# Minibinder design against archaeal ribosomal protein eL18

An exposed isoleucine, on a helix near the N-terminus, stood out among the charged side chains of this site on eL18, a protein of the archaeal large ribosomal subunit. The binder was a 77-residue minibinder with three helices. All structures and binding effects described here were computed rather than measured, so each is a prediction.

Target sequence: MKRIRKTDPSLVILIEDLKRESRDGGTAIWRDIARRLEKPKRNWAEVNISRLERYADDGDTIIVPGKVLGAGNLSKKLTVAAYRFSESAREMIEKAGGRNLTIEELVEENPSGSGVRIMR

Starting binder: SEERERRRKERIRREVERLYRELKRIGRKYPERPYIREIFESAERNYREMRAKGLRGVKWRLFLFEQLVKLAEEELQ

Predicted complex (target, then binder):
Amino acid sequence: MKRIRKTDPSLVILIEDLKRESRDGGTAIWRDIARRLEKPKRNWAEVNISRLERYADDGDTIIVPGKVLGAGNLSKKLTVAAYRFSESAREMIEKAGGRNLTIEELVEENPSGSGVRIMR
Amino acid sequence: SEERERRRKERIRREVERLYRELKRIGRKYPERPYIREIFESAERNYREMRAKGLRGVKWRLFLFEQLVKLAEEELQ
């Protein structure tokens, strides 16, 4: 069974860049994210704000290989990277004093992936 | 220095703008080619994001646009 072949060119480029970053830096995290993004989108992570509030620690840097959704309330200050955010999720993260990043922005900021937690 | 890095990022942003213009030209020239259209649509979406984010992530934007041009050139060979 083949994986999806006709994806957005920029998604393909992101996936290949993550694999390259993992090889060049010797870090497994970007390869793990790349593998997750290679799966069909229906299998990607969907993480609600309530789940961030429940499981993340204040000050954490979180990566979601998928979408962050706005159900719940957030009081923790987090740096969250994801493929996509709902508008309400983006607003809640900012309101709590945190930051919303794309995956590529997180890689640029933190190429080693040190301290980054994956949530799915 | 901080000023030197800002000037470097501004140069990178201008190069991304140049590559975007090239992709736009290619998209207009080959509107019947489905993959060229997808490349251009991806470029336009990412260019809009770059304008919204200023210099944040501009090094990634350069890499992305260089790869999109490469894909377009390969499609047209």
């Amino acid at each position: 069974m083949k994986r999806i072949r006709k994806t957005d060119p920029s998604l393909v480029i992101l996936i290949e860049d993550l694999k390259r970053e993992s090889r060049d830096g010797g870090t497994a995290i970007w390869r793990d994210i790349a593998r997750r993004l290679e799966k069909p989108k229906r299998n990607w992570a969907e993480v609600n704000i309530s789940r961030l509030e429940r499981y993340a620690d204040d000050g954490d840097t979180i990566i979601v290989p998928g979408k962050v959704l706005g159900a719940g309330n957030l009081s923790k200050k987090l740096t969250v990277a994801a493929y996509r955010f709902s508008e309400s999720a983006r607003e809640m993260i900012e309101k709590a004093g945190g930051r919303n990043l794309t995956i590529e922005e997180l890689v640029e900021e933190n190429p080693s992936g040190s301290g980054v937690r994956i949530m799915r | 220095s901080e000023e030197r890095e800002r000037r470097r990022k501004e140069r990178i942003r201008r190069e991304v703008e140049r590559l975007y213009r090239e992709l736009k030209r290619i998209g207009r020239k080959y509107p019947e080619r489905p993959y060229i259209r997808e490349i251009f649509e991806s470029a336009e979406r990412n260019y809009r994001e770059m304008r919204a984010k200023g210099l944040r992530g501009v090094k990634w934007r350069l890499f992305l646009f260089e790869q999109l041009v490469k894909l377009a050139e390969e499609e047209l060979q």

In the starting model, Trp60, Phe63, Leu64, Gln67 and Leu68 of binder helix 3 surrounded that isoleucine, target Ile13. Binder helix 2 ran past target Asp8, Pro9 and Ser10 and reached Glu105. Each variant was made from, and compared with, the best design so far, called the template. All mutations were in the binder.

## The margins of the interface

Glu10Leu, in helix 1, left predicted binding about the same. Neither side chain made a lasting contact with the target, which probably explains why removing the charge mattered so little. The starting design remained the template.

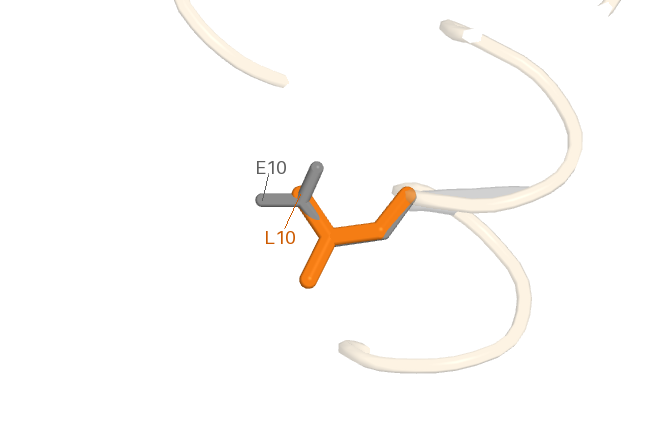
Glu10Leu, with the old side chain gray and the new one orange; target residues, blue in other close-ups, were too distant to draw. Throughout, dashed lines are the polar contacts of just the one model drawn; only those that persist from model to model count as bonds in the text.

Arg61Leu, in helix 3, was expected to help and entered the template. Neither residue touched the target steadily, so the benefit may have been indirect. Binder Arg56 gained a hydrogen bond to the target's Asn100 backbone and a salt bridge to its Glu105, while binder Lys53 stopped packing against that glutamate.

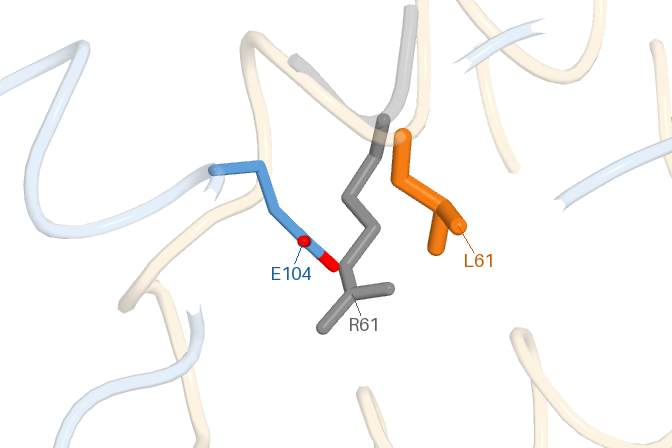
Arg61Leu beside target Glu104.

## Around target Pro9 and Ile13

Lys53Phe in helix 2, Arg56Gln in the following loop and Leu68Phe in helix 3 together gave a variant predicted to bind far more weakly. Lys53 and Arg56 had both paired with target Glu105, and Leu68 had rested against Ile13. The variant could not be placed reliably. Lost charge pairing or crowding by the larger ring at 68 could have been responsible.

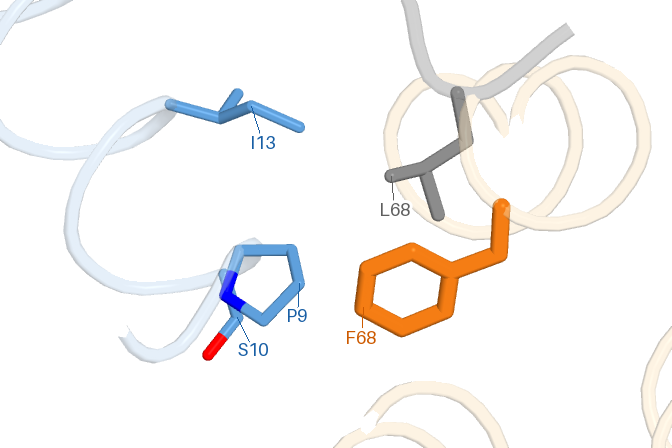
Leu68Phe with target Pro9, Ser10 and Ile13.

Gln67Leu, in helix 3, was far inferior by the score. Glutamine had packed against target Ile13, and although leucine might seem a natural partner for isoleucine, no dependable binding mode emerged. The contacts did not explain so large a loss.

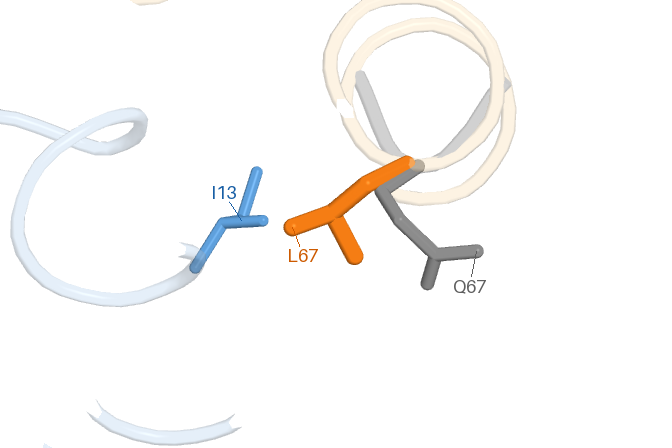
Gln67Leu, overlaid on the earlier pose, next to target Ile13.

In helix 2, Glu38His was expected to hurt. Histidine lay against target Pro9 just as glutamate had, so the contacts left the cause unclear.

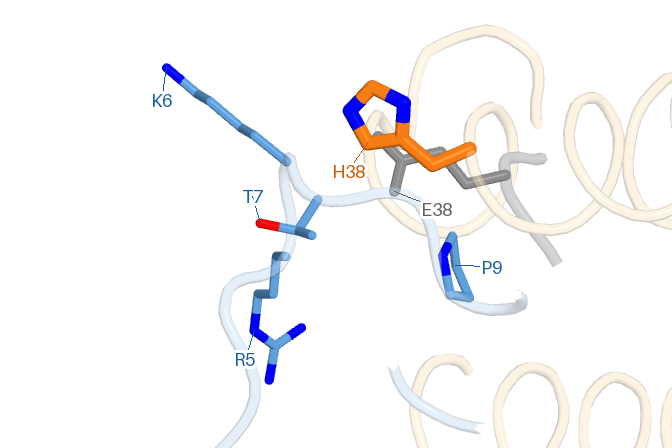
Glu38His with target Arg5, Lys6, Thr7 and Pro9.

With Trp60Leu, in helix 3, the binder was predicted to bind much more weakly. The broad indole had spanned target Ile13, Leu14, Asp17 and Glu104, bridging two helices. Leucine was probably too small to cover that surface, and the binder's position became uncertain.

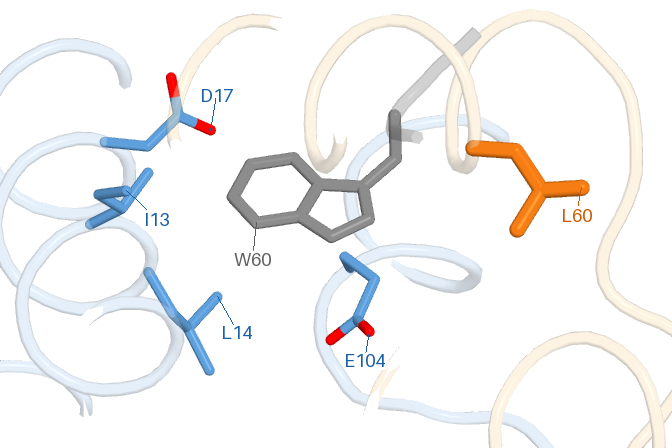
Trp60Leu, overlaid on the earlier pose, with target Ile13, Leu14, Asp17 and Glu104.

Trp60Arg was far inferior by the score. Arginine could in principle pair with target Asp17 or Glu104, but no convincing complex formed. On this template, its charge apparently did not make up for the lost ring.

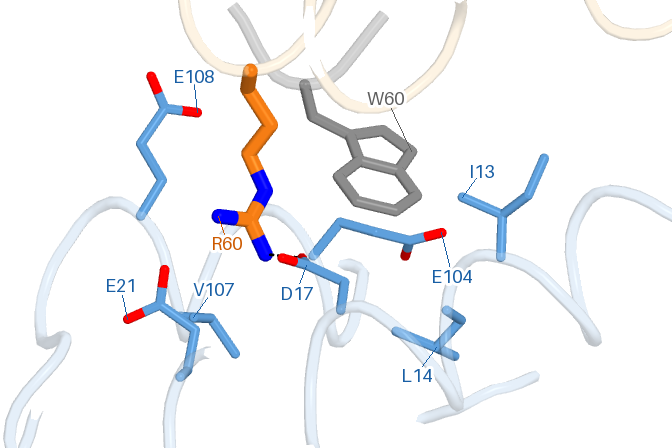
Trp60Arg among target Ile13, Leu14, Asp17, Glu21 and Glu104.

Arg45Ser, in helix 2, was expected to hurt binding. Arginine had formed a salt bridge with target Asp8, whereas the short, neutral serine found no steady partner. This suggested that the charge pair was useful.

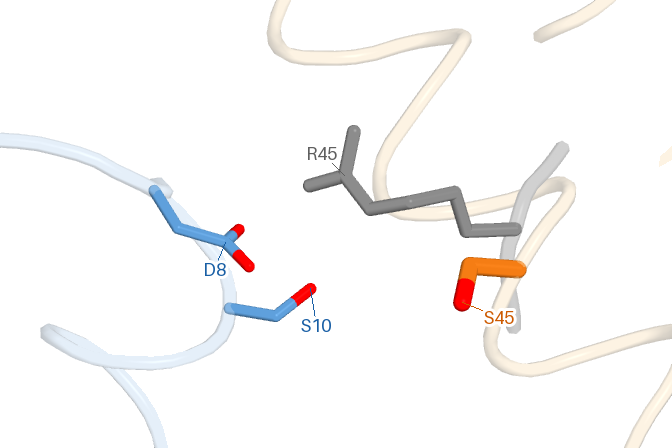
Arg45Ser with target Asp8 and Ser10.

The Phe63Glu variant, altered in helix 3, was predicted to bind far more weakly. The ring had covered target Ile13 and Asp17, and its replacement left the docking unresolved. A carboxylate would probably suit neither the nonpolar isoleucine nor the negative aspartate.

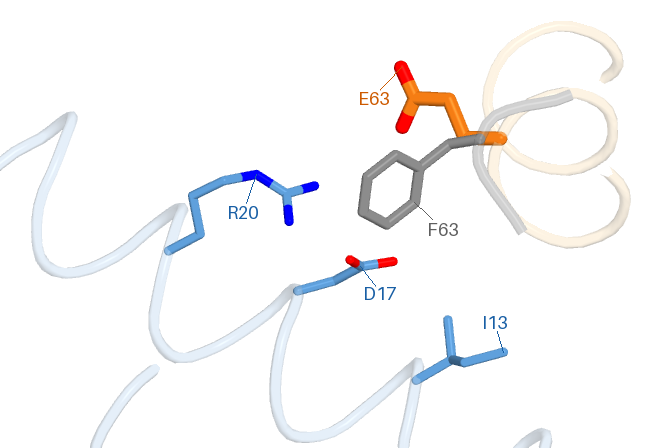
Phe63Glu with target Ile13, Asp17 and Arg20.

Glu38Gln was superior by the score and joined Leu61 in the template. Glutamine kept the packing against target Pro9 and added a hydrogen bond to the Arg5 backbone. An amide can donate a hydrogen bond to a backbone carbonyl, which a charged glutamate cannot, and this was a plausible source of the gain.

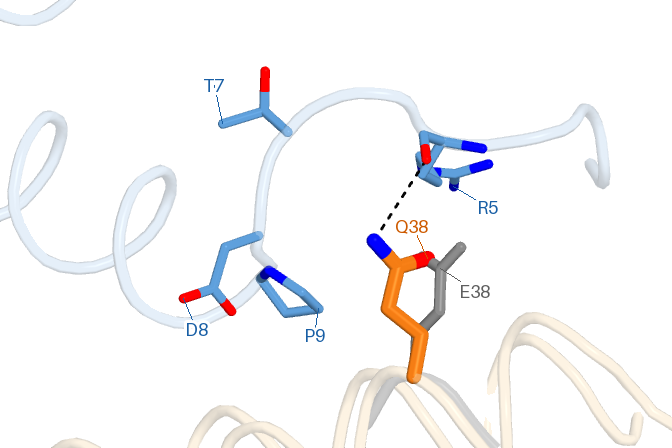
Glu38Gln with target Arg5, Thr7, Asp8 and Pro9.

## Binder helices 2 and 3 and their connecting loop

The combination of Gly57Ala in the loop with Trp60Arg and Phe63Tyr was expected to hurt greatly. Tyr63 hydrogen-bonded to target Asp17, but Arg60 packed only against Glu104, and neither kept the old contact with Ile13. Ala57 merely grazed target Glu105, and binder Arg56 lost its bond to the Asn100 backbone. Reduced nonpolar packing may have outweighed the new hydrogen bond.

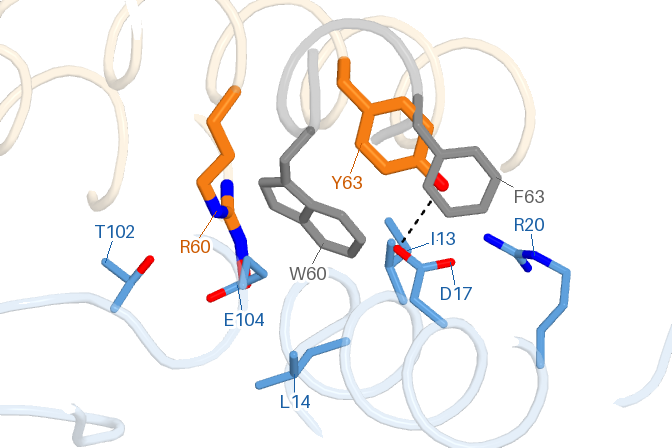
Trp60Arg and Phe63Tyr with target Ile13, Leu14, Asp17, Arg20 and Glu104.

A variant carrying Tyr35Trp and Asn46Trp in helix 2, plus Arg56Tyr and Phe63Arg, was inferior by the score. The binder shifted: Trp35 lay on target Pro9, whereas tyrosine had met Arg5, and Trp46 kept a hydrogen bond to Ser10. Positions 56 and 63 lost their hold on the target, and the bonds from binder Gln38 to Arg5 and binder Lys53 to Glu105 disappeared. The added aromatic surface apparently did not offset these losses.

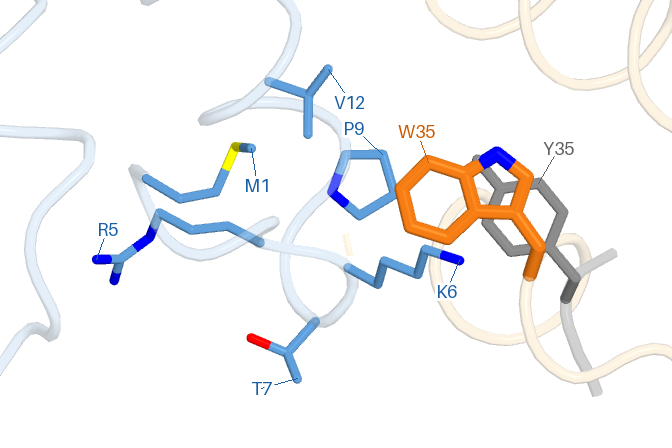
Tyr35Trp with target Met1, Arg5, Pro9 and Val12.

Lys53Arg came out about level by the score and was not adopted. Arginine preserved the salt bridge to target Glu105 but lay against the like-charged Arg90. Binder Arg56 gained a salt bridge to target Glu94 and stopped packing on Glu105, while binder Phe63 slipped off Ile13. Gains and losses may have cancelled.

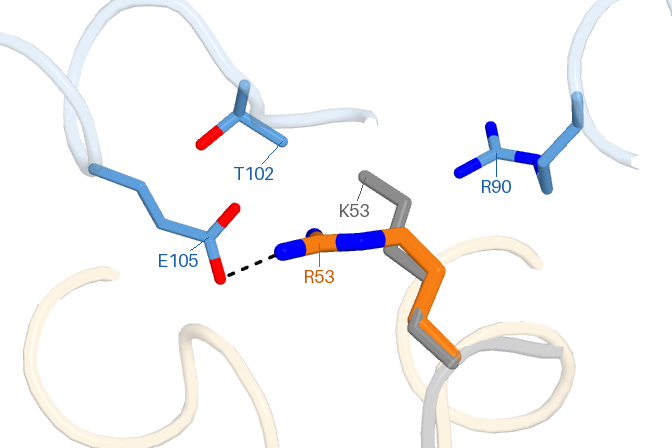
Lys53Arg, with the old binder overlaid on the new pose, near target Arg90, Thr102 and Glu105.

Trp60Arg, made alone on the template containing Gln38, was expected to hurt severely. With tryptophan's packing across target Ile13, Leu14, Asp17 and Glu104 removed, the model settled on no trustworthy arrangement. The extra hydrogen bond from helix 2 was apparently not enough to compensate.

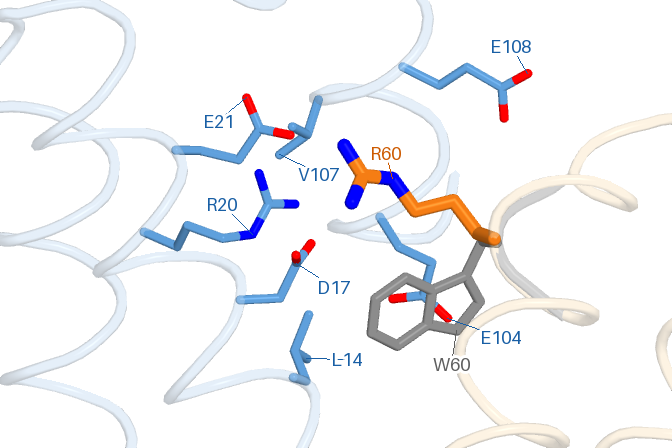
Trp60Arg, overlaid on the earlier pose, with target Leu14, Asp17, Glu21, Glu104 and Glu108.

With Ser42Lys and Asn46Ile in helix 2 and Leu68Gln in helix 3, the binder was predicted to bind far more weakly. Ser42 had hydrogen-bonded to target Asp8 and Ser10, Asn46 had bonded to Ser10, and Leu68 had covered Pro9 and Ile13. No reliable pose remained. Lysine may have been too long for this close network, and isoleucine's side chain cannot hydrogen-bond, but the three effects were not separated.

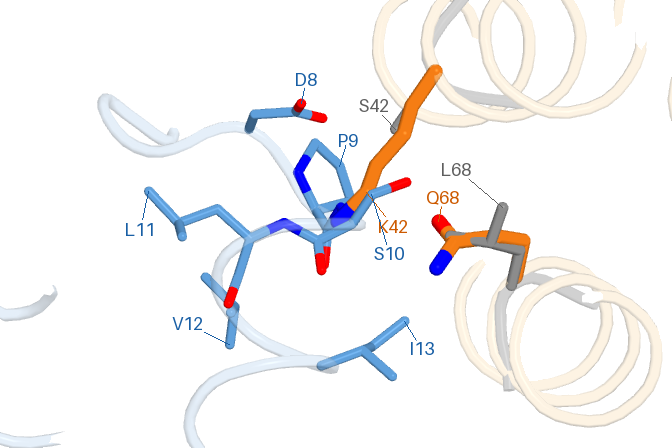
Ser42Lys and Leu68Gln, overlaid on the earlier pose, with target Asp8, Pro9, Ser10 and Ile13.

Arg45Tyr, Phe63Asn and Gln67Phe together were far inferior by the score. They removed the charge that paired with target Asp8 and changed two neighbours of Ile13, leaving the binder's placement in doubt. Each position had already proved sensitive to a different single mutation, so any could have contributed.

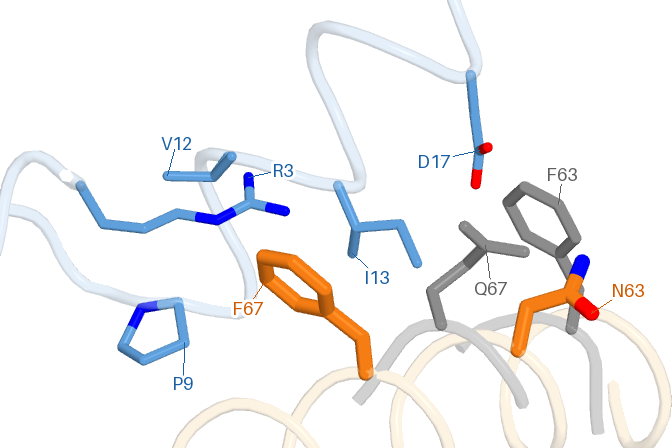
Gln67Phe and Phe63Asn with target Pro9, Val12, Ile13 and Asp17.

## The target's helices and N-terminal tail

Lys53Arg, Leu61Lys and Phe63Tyr produced a variant predicted to bind more tightly, and all three were carried forward. Arg53 kept the salt bridge to target Glu105, packed on Thr102 and hydrogen-bonded to the side chain and backbone of Asn100, despite nearby Arg90. Tyr63 stayed on target Ile13 and bonded to Arg20, while Lys61 only brushed Glu104. Binder Trp60 gained a hydrogen bond to Asp17, and binder Arg56 lost its bond to Asn100. Since Lys53Arg alone had been neutral, the gain seemed to require at least one of the other mutations.

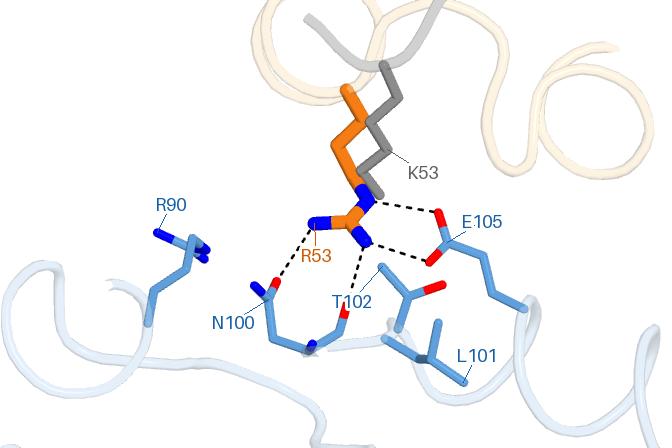
Lys53Arg with target Arg90, Asn100, Thr102 and Glu105.

Arg28Glu in helix 1, Glu32Asp in the loop after it, Gly57Ala and Trp60Arg were jointly expected to help, and this variant became the template. Arg60 gave up tryptophan's contact with target Leu14 but formed salt bridges to Asp17 and Glu21 and packed along Glu104, Val107 and Glu108, although Arg20 lay close. Target Glu108 gained backbone hydrogen bonds from binder residues 58 to 60 and a salt bridge from binder Lys9. Ala57 settled against target Glu104 and Glu105, Asp32 newly paired with Lys2, and position 28 stayed out of contact.

The much poorer earlier variant with Ala57, Arg60 and Tyr63 had lacked Glu28, Asp32, Arg53 and Lys61. Some of these presumably allowed arginine to fit among the target's acids, though no single mutation could be credited.

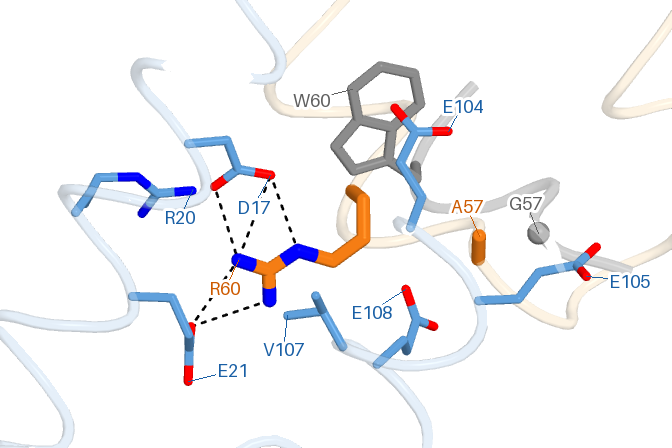
Trp60Arg and Gly57Ala with target Asp17, Glu21, Glu104, Glu105 and Glu108.

Combining Asp32Asn with Leu64Glu and Leu68Met in helix 3 gave a binder predicted to bind much more weakly. Asp32 had paired with target Lys2, both leucines had packed on Ile13, and Leu64 had also touched Ser10. The new complex was too uncertain to interpret. A charge beside Ile13 was a plausible cause, as was the lost salt bridge.

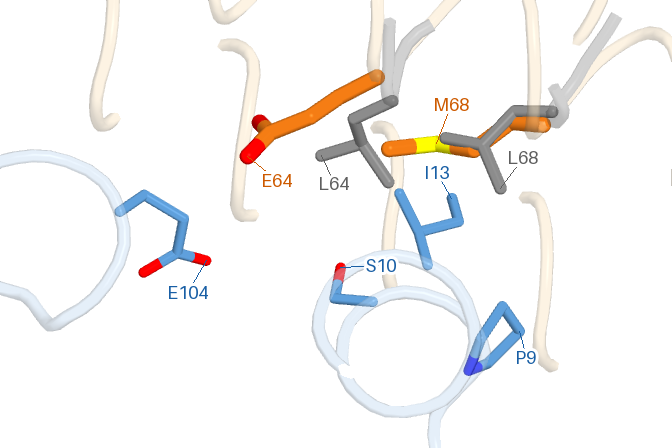
Leu64Glu and Leu68Met with target Pro9, Ser10, Ile13 and Glu104.

## The whole interface

The best design carried Arg28Glu, Glu32Asp, Glu38Gln, Lys53Arg, Gly57Ala, Trp60Arg, Arg61Lys and Phe63Tyr. It was far superior to the start by the score, and its interface was modelled with confidence.

Final binder: SEERERRRKERIRREVERLYRELKRIGEKYPDRPYIRQIFESAERNYREMRARGLRAVKRKLYLFEQLVKLAEEELQ

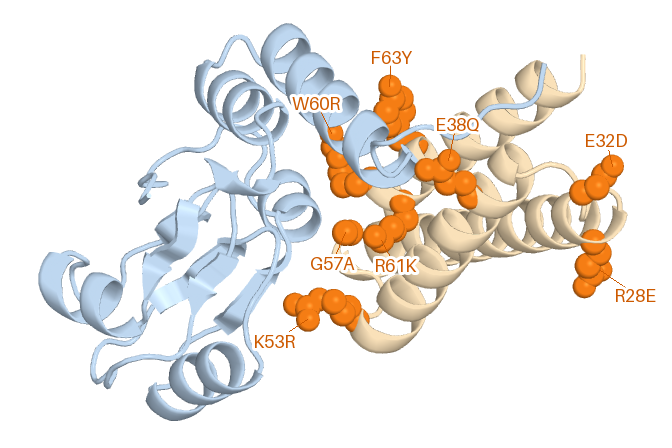
The final complex, with the target pale blue, the binder pale orange and side chains that differ from the start as orange spheres.

The predictions favored a packed centre with polar contacts around it. Target Ile13 was best covered by an aromatic residue at binder position 63, leucines at 64 and 68, and glutamine at 67. Along the target's N-terminal stretch, the preferred binder offered Asp32 to Lys2, the Gln38 amide to the Arg5 backbone, Arg45 to Asp8, and the small polar Ser42 and Asn46 to Ser10. Across the acidic helices, it offered Arg53 to Glu105, Lys61 to Glu104 and the backbone at the start of helix 3 to Glu108.

Binder position 60 appeared to need a large side chain. Tryptophan suited the earlier templates, while arginine, reaching target Asp17 and Glu21, was favored only alongside the other final mutations. The predictions argued against shrinking that residue or swapping it in isolation, shortening Arg45, making Gln67 hydrophobic, and placing acidic side chains against target Ile13.